# A nanobody against a Thorarchaeota Roadblock/LAMTOR2 protein

This site asked a binder to cover greasy side chains while accommodating the charges next to them. On the target, a Roadblock/LAMTOR2 domain-containing protein from Candidatus Thorarchaeota, a loop carrying Leu59 and Pro60 ran into a short strand, followed by a helix bearing acidic Glu68 and Glu71. All structures and binding effects described here were computed, and none was measured.

Target sequence: MVTYLHKSKIVNCGVDVKAQLNQRGLCMVISQEKLQGILSKLKSQEGVRGVVVTTLEGLPLSSDLDPETTENVAAIITSLVGKALDAVRELREGSLSFLTLDTTKGQINIAPEVNEGLILVVLKNNQ

Starting nanobody: QVQLVESGGGLVQAGGSLRLSCAASGRTSSTLYMGWFRQAPGKERDIVAAITRSGRATYYADSVKGRFTISRDNAKNTVYLQMNSLKPEDTAVYYCNAYVATGPGGGTYDSWGQGTQVTVSS

Residues are numbered sequentially along each chain, without an antibody numbering scheme.

## CDR1 and CDR2 at the loop and helix

The first candidate combined T52H, R53M and Y59N in CDR2, and predicted binding was much weaker. The binder's Thr52 had rested on the target's Leu59 and hydrogen-bonded to Glu71, its Tyr59 had covered Glu57 and Leu59, and its Arg53 had only brushed the helix. No reliable pose emerged, so the blame could not be divided.

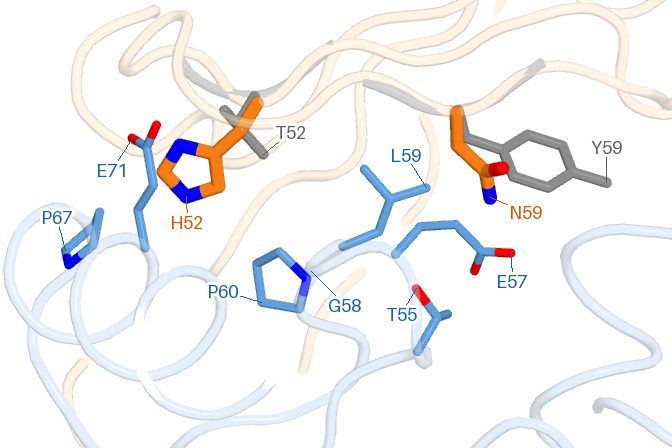
T52H and Y59N overlaid on the earlier pose near target Leu59 and Glu71, with old side chains gray, new ones orange and target residues blue. Only one of the repeated predictions is pictured each time, with dashes for its possible hydrogen bonds; a bond that most other predictions lack is treated as absent in the text.

L32E, in CDR1, was predicted to impair binding. Leu32 had lain against the target's Pro67 and Thr70, whereas the glutamate version could not be placed with confidence. A carboxylate probably suited that largely nonpolar patch poorly.

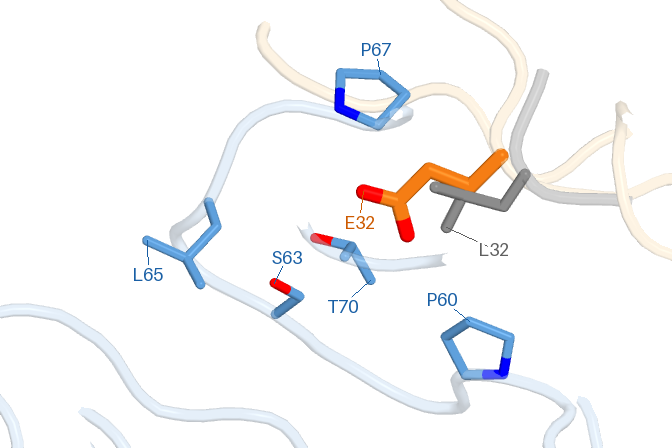
L32E beside target Pro67 and Thr70.

With L32Y, predicted affinity rose. The pose shifted, and the tyrosine kept both of the leucine's partners while reaching the target's Pro60, plausibly because a broad ring packs well against prolines. This candidate became the current lead.

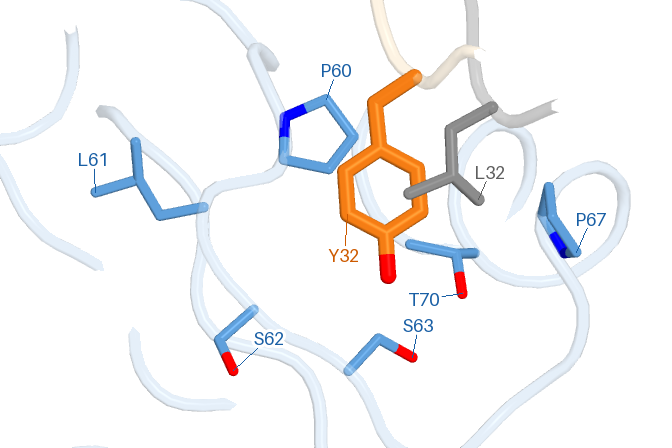
L32Y among target Pro60, Pro67 and Thr70.

Pairing Y32R with G107S in CDR3 made predicted binding far weaker. Gly107 had merely grazed the target's Gln36, so trading the well-packed ring for a flexible cation was the likelier cause, though no dependable pose was available to check this.

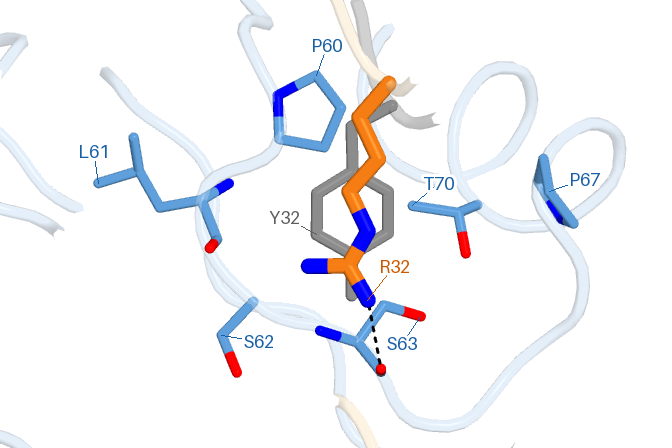
Y32R near target Pro60, Pro67 and Thr70.

R53H, S54R and G107A together were predicted to improve binding. Ser54 had hydrogen-bonded to the target's Glu71; Arg54 kept the backbone bond, lay along both helix glutamates and formed a salt bridge with Glu68. In the shifted pose, the backbones of the binder's His53, Gly55 and Arg56 also bonded to Glu71, while Ala107 made no lasting contact. Cradling the carboxylate in backbone amides looked favorable, although no mutation was tested alone. All three passed into the current lead.

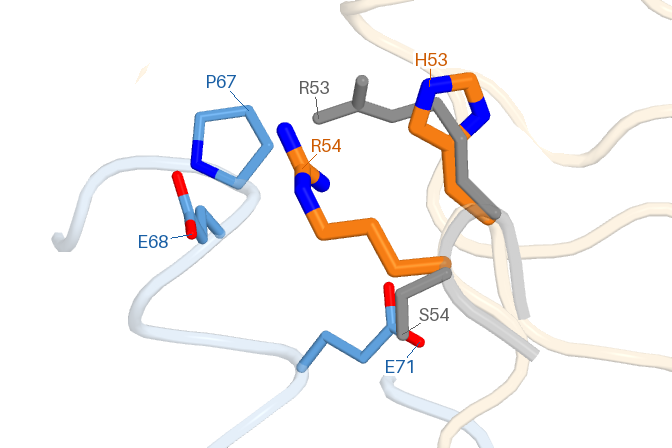
S54R and R53H by target Glu68 and Glu71, with the old binder overlaid on the new pose.

## The flanks of the interface: CDR2 and CDR3

Predicted affinity fell sharply with T52R, Y99S and P104Y, and no credible pose was found. Besides Thr52, this removed the binder's Tyr99, which had packed against the target's Arg24 and Leu61 and bonded to the Leu61 backbone. Serine was probably too short to do the same. Pro104 had only skimmed target Asp64 and Leu65.

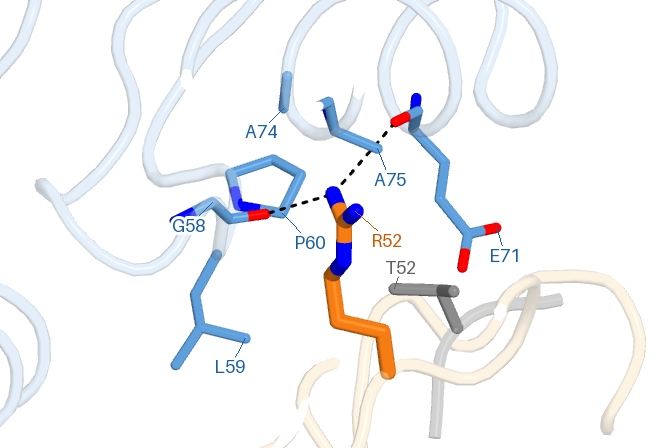
T52R near target Leu59, Pro60 and Glu71.

Y32F, T52S and H53R were expected to hurt considerably. The nanobody adopted a different pose, in which Arg53 formed a salt bridge with Glu71 but Ser52 hardly reached Leu59. Phe32 lost steady contact, whereas Tyr32 had by then been donating or accepting a hydrogen bond at the target's Ser63 backbone as well as packing. The missing hydroxyl at 32 and methyl at 52 may both have mattered.

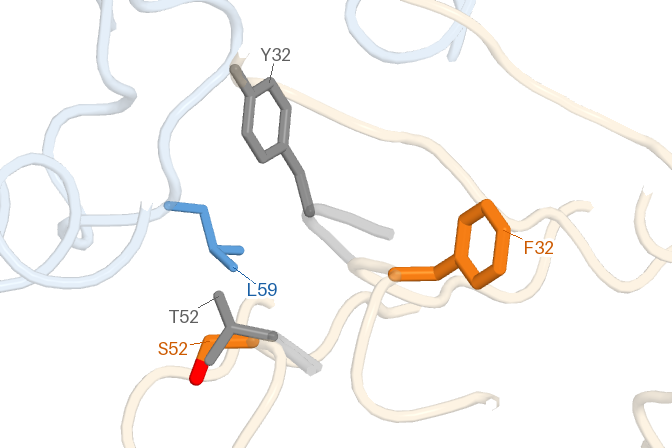
Y32F and T52S with target Leu59, the old binder overlaid on the new pose.

T52R with P104Y again gave much weaker predicted binding. Keeping Tyr99 did not restore a trustworthy pose. Arginine might seem a natural partner for Glu71, but it was probably too long for the space Thr52 filled; the tyrosine at 104 could also have contributed.

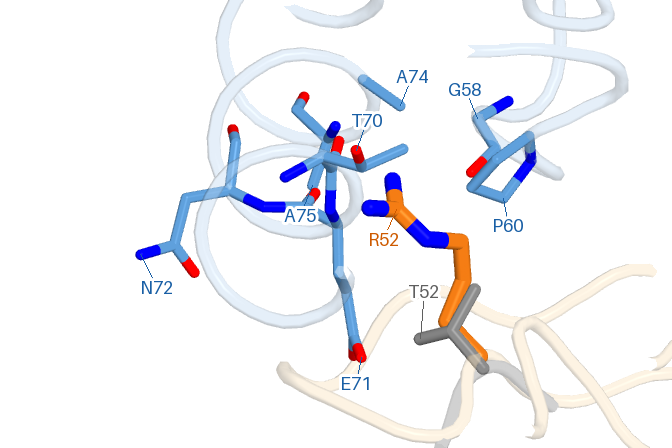
T52R overlaid on the earlier pose near target Pro60 and Glu71.

Y33V, T108N and D110L were predicted to impair binding severely, leaving the pose uncertain. The binder gave up the Tyr33 ring on the target's Leu59 and the salt bridge from Asp110 to target Arg24. Either loss seemed more serious than changing Thr108, which had sat at the fringe near Gln32 and Leu61.

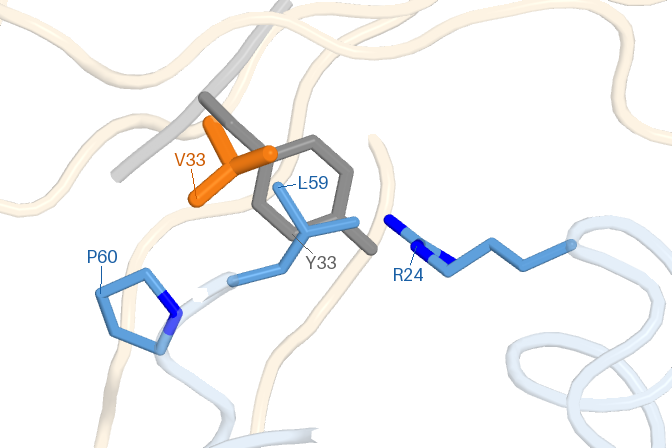
Y33V overlaid on the earlier pose near target Arg24, Leu59 and Pro60.

For H53R with D110F, predicted affinity dropped steeply. Arg53 kept the backbone bond to Glu71 and added a salt bridge, but Phe110 found no stable partner to replace Arg24. As the pose shifted, the binder's Tyr99 and Ala101 gained backbone bonds to the target, while Tyr32 left Pro60 and Thr70, and Thr52 stopped packing against Glu71. The new polar contacts apparently could not repay those losses.

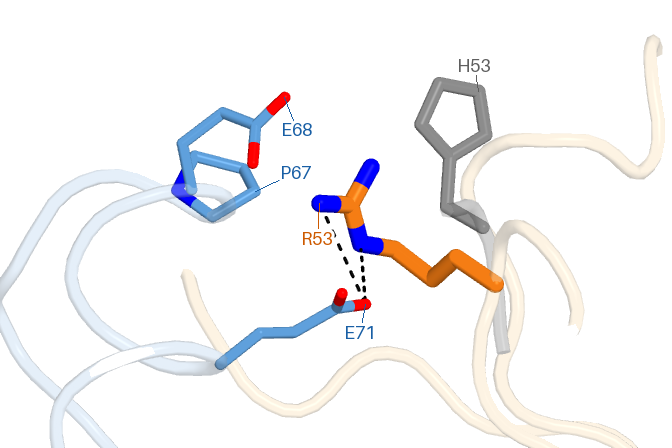
H53R beside target Pro67, Glu68 and Glu71.

Y32T plus T52R was also expected to hurt badly, and no convincing pose resulted. Threonine offered a hydroxyl without the tyrosine's reach toward Pro60 and Ser63, and arginine again replaced the compact residue between Leu59 and Glu71.

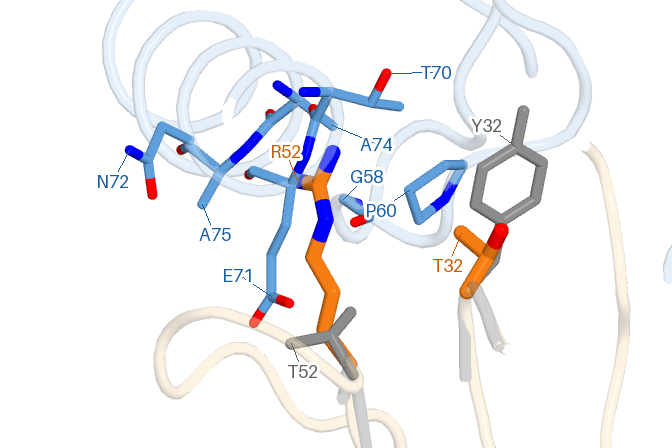
T52R and Y32T overlaid on the earlier pose near target Pro60, Thr70 and Glu71.

## Around the target's Gly58 and Leu59

A57I, in CDR2, weakened predicted binding. Ala57 had sat against the target's Gly58; isoleucine met Ala75 instead, as did the binder's Arg56. A close fit to the glycine may have been worth more than the added bulk.

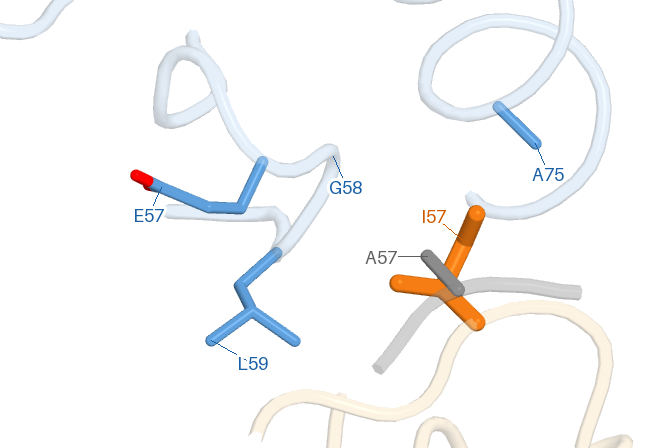
A57I near target Gly58 and Ala75.

With Y33F and G105S, predicted binding was stronger. Phe33 stayed on Leu59, suggesting that the hydroxyl was dispensable, and Ser105 hydrogen-bonded to the target's Gln36, which glycine had scarcely reached. The pose adjusted so that Tyr32 met Leu61, and the backbones of the binder's Gly106 and Thr108 bonded to target Ser62 and Gln32, respectively. Both mutations entered the current lead, their contributions unseparated.

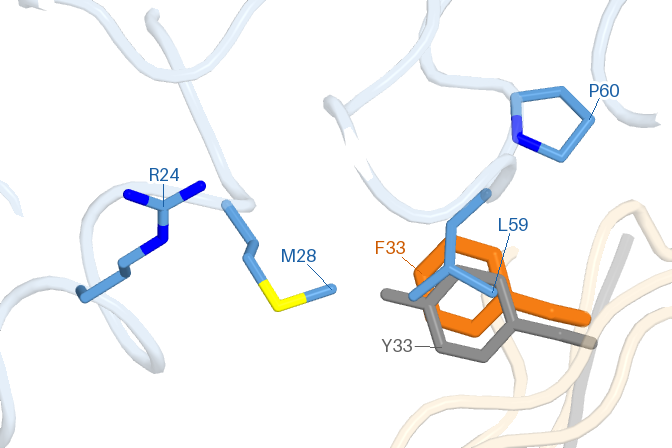
Y33F by target Arg24, Leu59 and Pro60.

Y32D and F33D together lowered predicted affinity. Asp32 abandoned Pro60, Leu61 and Thr70, and Asp33 left Leu59 for a glancing contact with Pro60, consistent with short acids being poor cover for nonpolar surface. In the altered pose, His53 held Glu71 by its side chain instead of its backbone, and Ser105 lost Gln36.

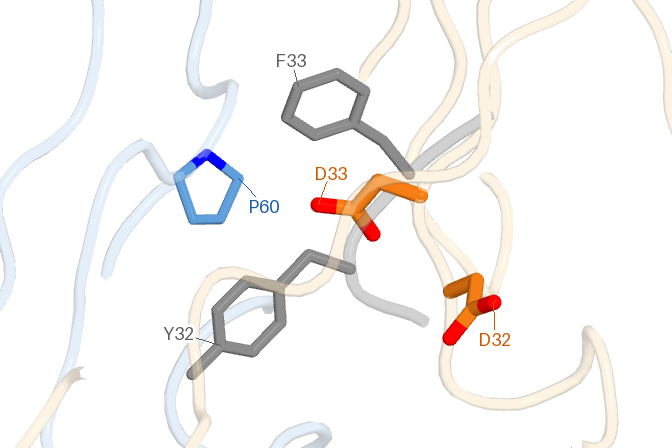
Y32D and F33D with target Pro60, the old binder overlaid on the new pose.

T58Y, in CDR2, was predicted to impair binding greatly. Thr58 had been marginal, near the target's Glu57, while the tyrosine packed against Leu59 in a shifted pose. The contacts did not explain the penalty.

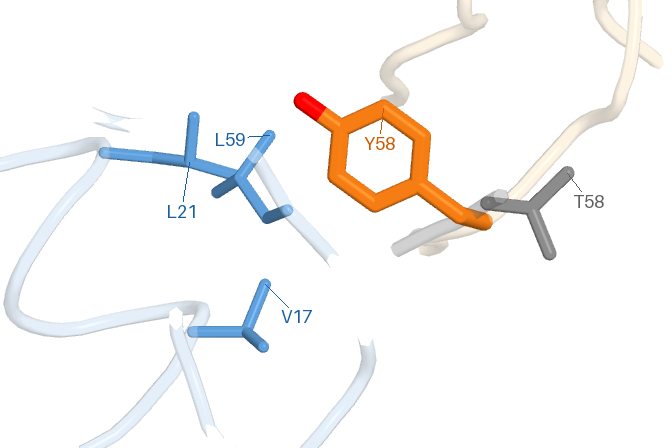
T58Y with target Val17, Leu21 and Leu59.

Y32K, R56T and S105W made predicted binding far weaker, with no well-defined pose. They removed the ring at 32, the arginine side chain that lay on Glu71 and bonded to target Asn72, and the hydroxyl that held Gln36. Any of these could have been responsible.

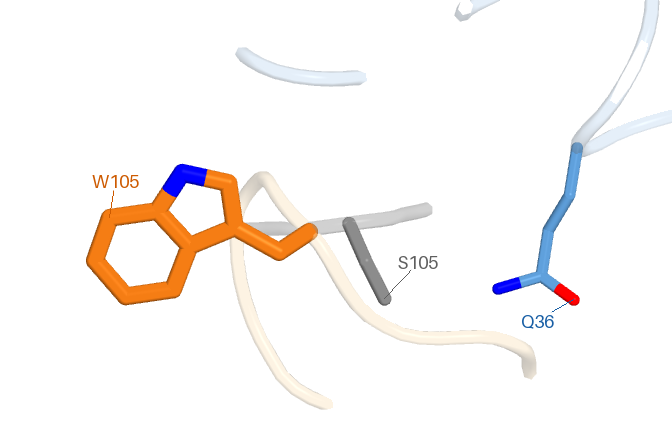
S105W overlaid on the earlier pose beside target Gln36.

## The whole interface

The best design carried L32Y, Y33F, R53H, S54R, G105S and G107A. Its interface was confidently modelled, and its predicted binding was much stronger than the starting nanobody's.

Final sequence: QVQLVESGGGLVQAGGSLRLSCAASGRTSSTYFMGWFRQAPGKERDIVAAITHRGRATYYADSVKGRFTISRDNAKNTVYLQMNSLKPEDTAVYYCNAYVATGPSGATYDSWGQGTQVTVSS

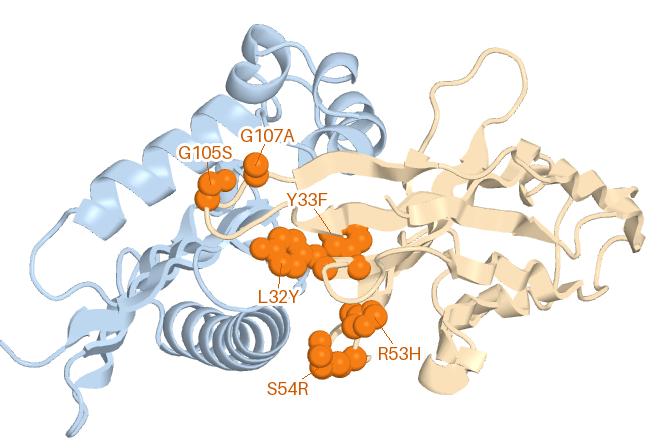
The final complex, with the target pale blue, the binder pale orange and the mutated side chains as orange spheres.

The predictions favored aromatic cover for the target's nonpolar stretch: tyrosine at binder position 32 over Pro60, Leu61 and Thr70, a ring at 33 on Leu59, and Tyr99 along Leu61. On the acidic helix, they favored compact Thr52 and the backbone of residues 53 to 56 around Glu71, with arginines at 54 and 56. Small residues suited the edges, with Ala57 against Gly58 and Ser105 at Gln36.

They argued against charge at 32 and added bulk at 57 or 58. Replacing Thr52 or Asp110 also looked risky, though those mutations only ever came with others. An extra salt bridge to Glu71 did not appear to be worth losing the packing around Leu59 and Pro60.